Student: An isoleucine at the very end of the target chain rests against this nanobody's framework. The target is a bacterial DUF4325 domain-containing protein.

Target sequence: MDIQLNKLIGDRCITAEQGQKLLAEIEPRLLAGENVTIDLTGIKTLLSLFLNNAIGPLFKHFDREQLDRLLSYANPSDSQRLTLDLILKNAEAYHRNPATKKAVDDTLARILEEMNI

Starting nanobody: QVQLVESGGGLVQAGGSLRLSCAVSGRTYDDYRTGWFRQAPGKEREFVATINLDGDSILYADSVKGRFTISRDTAKNMVFLQMNSLKIEDTALYYCAVLTVHFGFSGELEVRIDYWGQGTQVTVSS

Tutor: The binder's CDR loops also meet the target's helices. All structures and outcomes here are computed rather than measured.

Student: The first mutant has Y to D at position 32 in CDR1 and I to T at position 58 in CDR2. Neither original residue touches the target consistently. Is binding unchanged?

Tutor: No, predicted binding falls sharply, and no reliable pose emerges. Direct contacts don't explain it; perhaps a loop loses internal support.

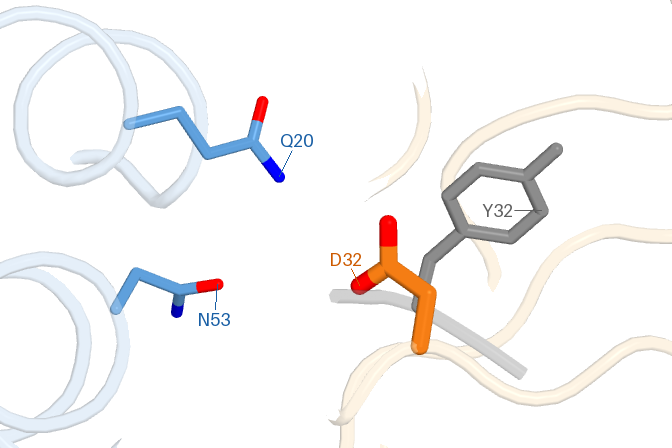
Y to D at position 32 near target Q20 and N53, with the old side chain gray, the new one orange and target residues blue. Throughout, dashed lines are the polar contacts of just the one model drawn; the text follows the consensus of the predictions, so the two can differ.

Student: In CDR3, T100 lies against target L49. F103 nestles among target N90, Y94 and V104, with backbone hydrogen bonds to S48 and N52. Suppose I claim that T to M at position 100 with F to Q at position 103 binds better. Do you agree?

Tutor: I disagree; it is predicted to bind worse, and its placement is uncertain. Polar glutamine may suit that largely hydrophobic pocket poorly, though methionine could contribute.

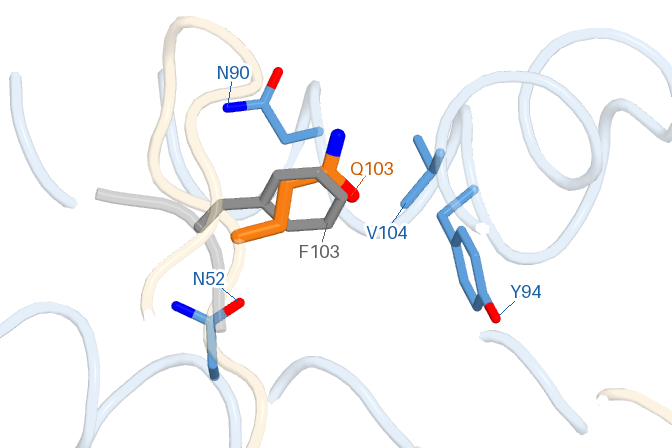
F to Q at position 103, overlaid on the earlier pose, with target N52, N90, Y94 and V104.

Student: Binder D54 forms a salt bridge with target K60, and G107 grazes target N90. Does D to S at position 54 with G to E at position 107 weaken or strengthen binding?

Tutor: It weakens predicted binding and leaves no dependable pose. Losing the charge pair or crowding CDR3 could be responsible.

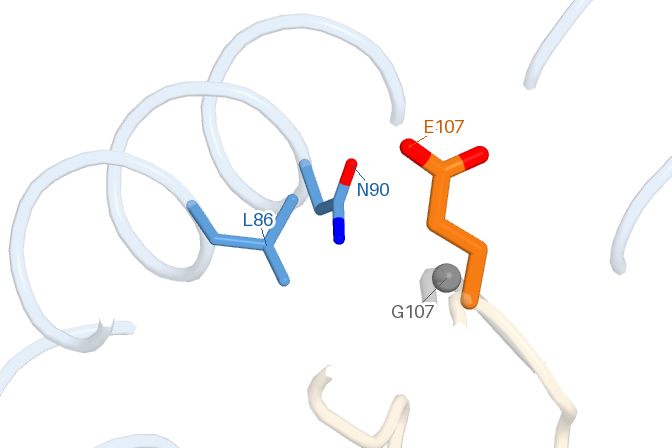
G to E at position 107, with target L86 and N90.

Student: Binder V101 leans on target L108. Would you expect V to I at position 101, with F to Y at position 103 beside target Y94, to loosen the hold?

Tutor: Yes, the modelled hold loosens greatly, with no clear pose. Both side chains grow, so space may be tight.

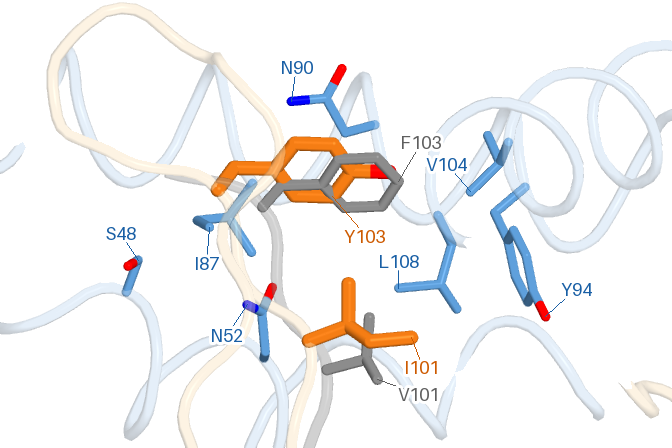
V to I at position 101 and F to Y at position 103, with target N90, Y94, V104 and L108.

Student: Binder H102 sits against target S48, L49 and N52. Is H to L at position 102, with F to L at position 103 in the neighboring pocket, likely to be stickier?

Tutor: No, it is predicted to be far less sticky, and its contacts are unresolved. Branched leucines may fit poorly where flat rings lie.

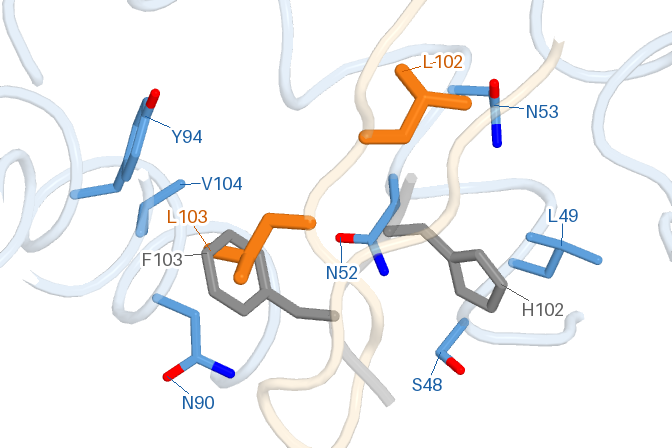
H to L at position 102 and F to L at position 103, with target S48, L49, N52 and Y94.

Student: Binder L53 and I58 lack stable target contacts. Does L to S at position 53 with I to R at position 58 leave binding unchanged?

Tutor: Yes, predicted binding is about the same, so the starting design remains the running best. S53 skims target K60. Binder F105 gains packing against target L47 and S48 while D56 loses its hydrogen bond to target K101, changes that may cancel.

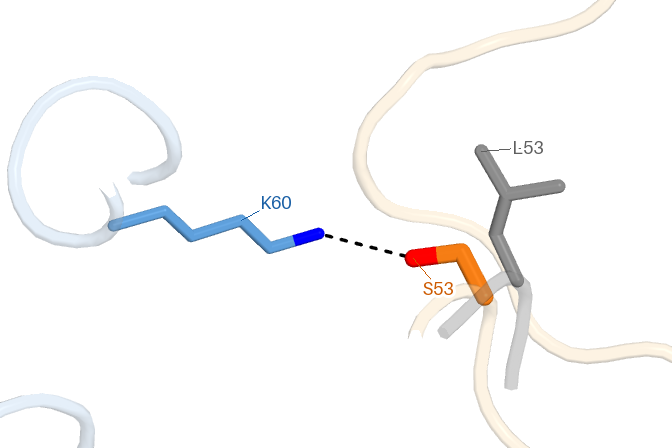
L to S at position 53, with target K60.

Student: Binder S57 hydrogen-bonds to target D105. My claim is that S to K at position 57, with F to W at position 103 against target Y94, improves binding. Agree?

Tutor: Disagree; computed binding is much worse, without a trustworthy pose. Lysine could in principle pair with aspartate, but either new side chain may be too large.

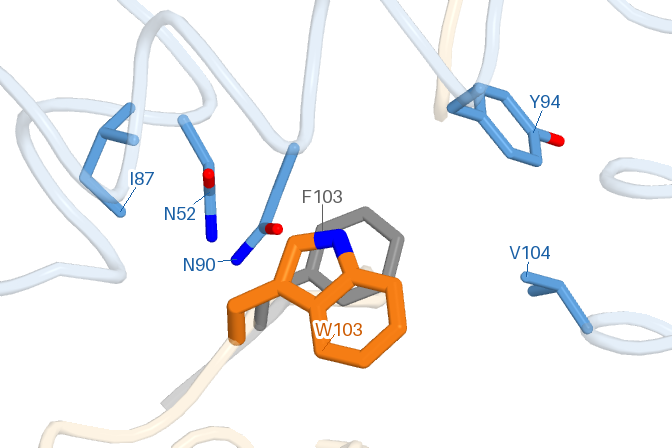
F to W at position 103, with target I87, N90, Y94 and V104.

Student: At those same contacts, does S to N at position 57 with F to I at position 103 weaken or strengthen binding?

Tutor: It weakens it in the prediction. N57 still bonds to target D105, but I103 loses target V104 and the backbone bond to S48. Other contacts shift both ways. Isoleucine probably fills the pocket less well.

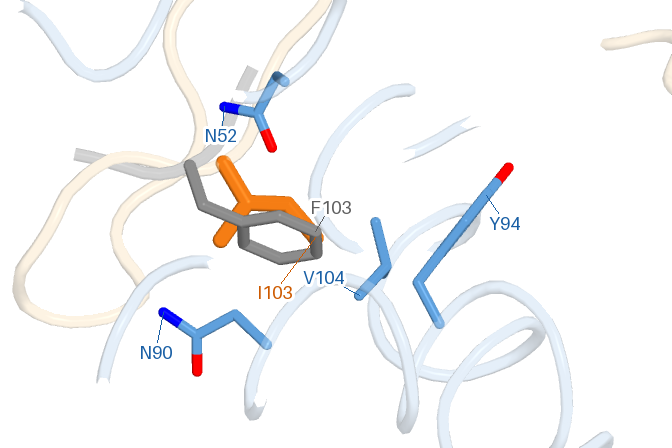
F to I at position 103, with target N52, N90, Y94 and V104.

Student: In CDR1, D30 touches target Q20, while D31 meets target P57 and forms a salt bridge with K60. Would D to S at both positions 30 and 31 loosen the hold?

Tutor: No, the predicted hold tightens greatly, and this becomes the running best. Both serines hydrogen-bond to target N53, through backbone and side chain. Binder L99 gains target L112, and F105 gains target L47 and S48, although F103 loses its bond to S48. Small, neutral side chains seem to let CDR1 settle against N53.

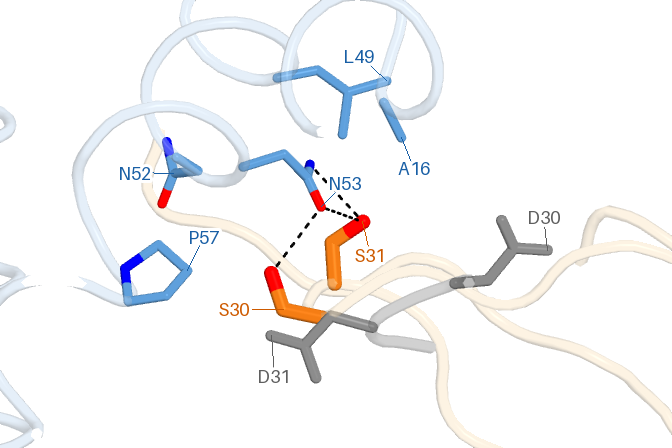
D to S at positions 30 and 31, with the old binder overlaid on the new pose, near target A16, N53 and P57.

Student: Binder Y32 has no lasting contact, and S106 brushes target L86. Is adding Y to H at position 32 and S to T at position 106 likely to make it stickier?

Tutor: Yes, it is predicted to be stickier, and both carry forward. The contacts are essentially unchanged and don't explain the gain.

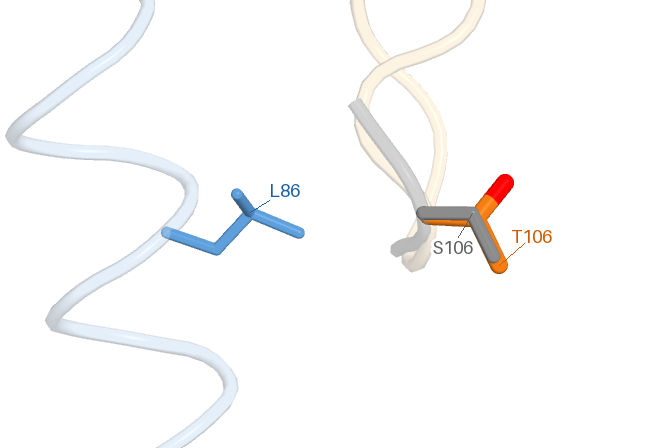
S to T at position 106, with target L86.

Student: Binder F105 rests on target L47, S48 and T83, while I58 has no regular partner. Does I to L at position 58 with F to I at position 105 leave binding unchanged?

Tutor: Yes, computed binding is about level, so neither is kept. I105 only grazes target S48, T83 and L86, suggesting that the ring's packing is dispensable.

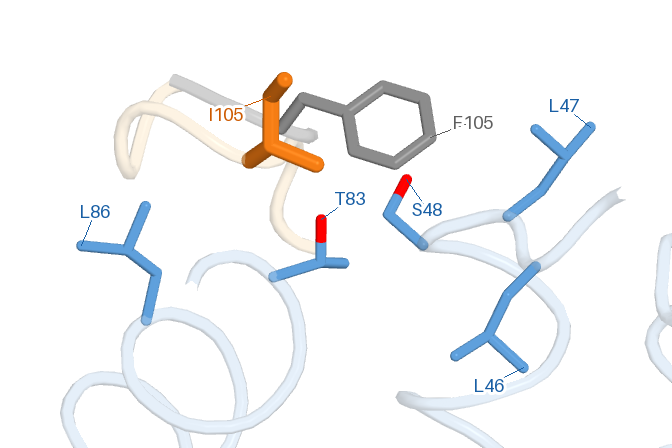
F to I at position 105, with target L47, S48, T83 and L86.

Student: Take that same ring, plus T28, which lacks a steady contact. I claim that T to L at position 28 with F to R at position 105 beats the running best. Agree?

Tutor: Agree; it is predicted to bind better and becomes the running best. L28 finds no stable partner, and R105 only brushes target S48, T83 and L86. The contacts leave the gain unexplained, and neither replacement can take sole credit.

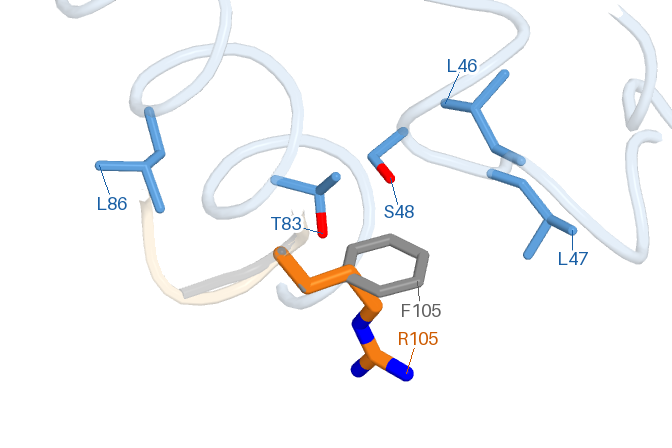
F to R at position 105, with target L47, S48, T83 and L86.

Student: Binder S31 bonds to target N53, and I113 lies against target M115. Does S to G at position 31 with I to V at position 113 weaken or strengthen binding?

Tutor: It weakens predicted binding severely. G31 keeps only the backbone bond, binder S30 loses its bonds to N53, and L99 leaves target L112. V113 scarcely reaches target M115 and I117. A more flexible CDR1 and thinner packing may both contribute.

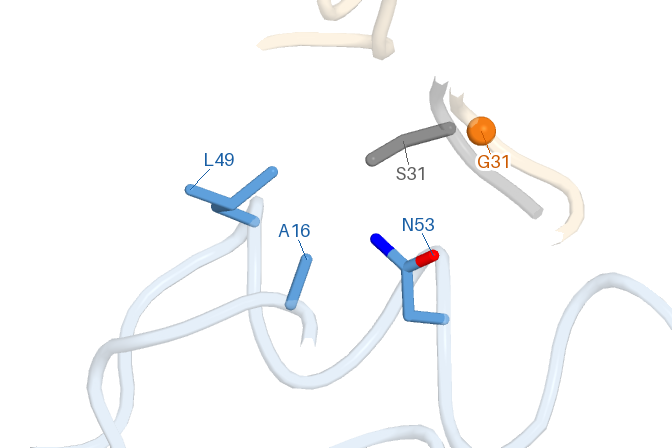
S to G at position 31, with target A16, L49 and N53.

Student: Binder L109 fits against target V104, L108 and I111, and R112 skims target L49. Would L to V at position 109 with R to Q at position 112 loosen the hold?

Tutor: Yes, the modelled hold loosens. V109 retains only I111, Q112 has no consistent contact, and binder L99 loses target L112. Valine may be too short to span that hydrophobic helix face.

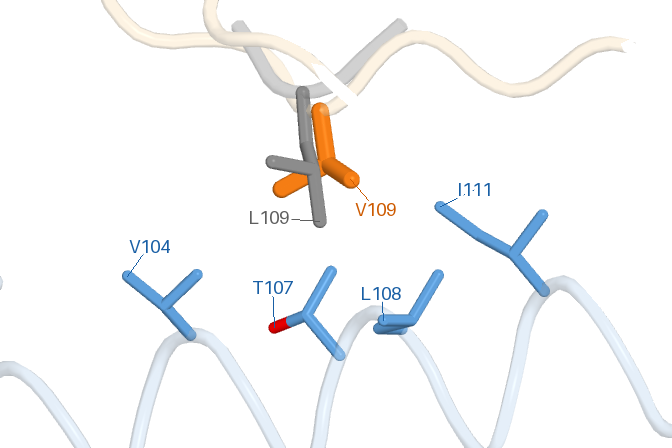
L to V at position 109, with target V104, L108 and I111.

Student: Binder S57 bonds to target D105, and G107 lightly touches target L86 and N90. Is S to H at position 57 with G to N at position 107 likely to be stickier?

Tutor: No, it is predicted to be much less sticky. H57 hydrogen-bonds to target Y94 and D105, N107 to N90, and F103 again to S48. Yet binder D56, L59 and L99 lose target K101, A109 and L112, respectively. Larger side chains may make local bonds at the expense of overall fit.

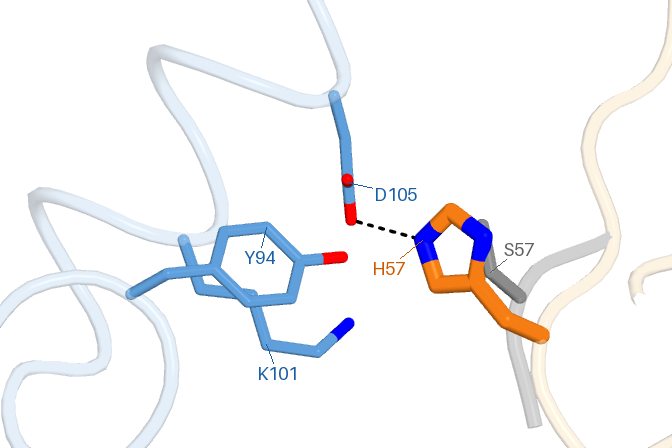
S to H at position 57, with target Y94, K101 and D105.

Student: Which design is best overall?

Tutor: The one carrying L28, S30, S31, H32, R105 and T106. It is predicted to bind far better than the start, with a confidently modelled interface.

Final sequence: QVQLVESGGGLVQAGGSLRLSCAVSGRLYSSHRTGWFRQAPGKEREFVATINLDGDSILYADSVKGRFTISRDTAKNMVFLQMNSLKIEDTALYYCAVLTVHFGRTGELEVRIDYWGQGTQVTVSS

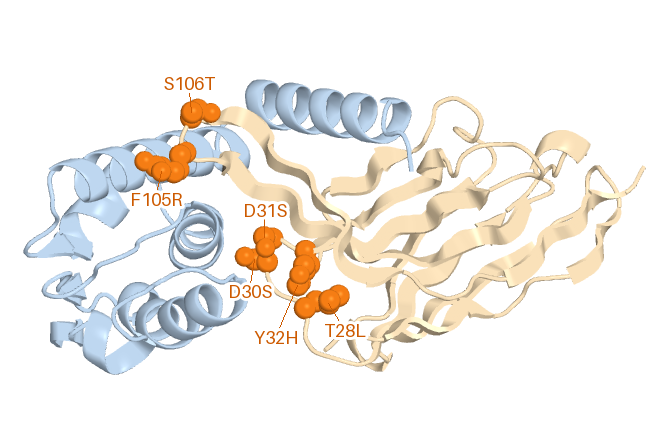
The final complex, with the target pale blue, the binder pale orange and side chains that differ from the start as orange spheres.

Student: What does this target want from a binder?

Tutor: The predictions favor small, neutral hydrogen-bonding side chains at binder positions 30 and 31, facing target N53. In CDR3, they favor phenylalanine at 103 against target N90, Y94 and V104: every mutant replacing it fares worse, although each carries another replacement too. Hydrophobic L99, V101, L109, V111 and I113 cover the target from V104 to M115, while framework F37, R45 and W116 hold target I117. In CDR2, the best design keeps an acid at 54 for target K60 and a small serine at 57 for target D105. Binder positions 58 and 105 appear more tolerant.

The same paired replacements suggest avoiding glycine at 31, extra bulk at 57 and 107, and shorter side chains at 109 and 113. New hydrogen bonds seem to help predicted binding only when the surrounding packing survives.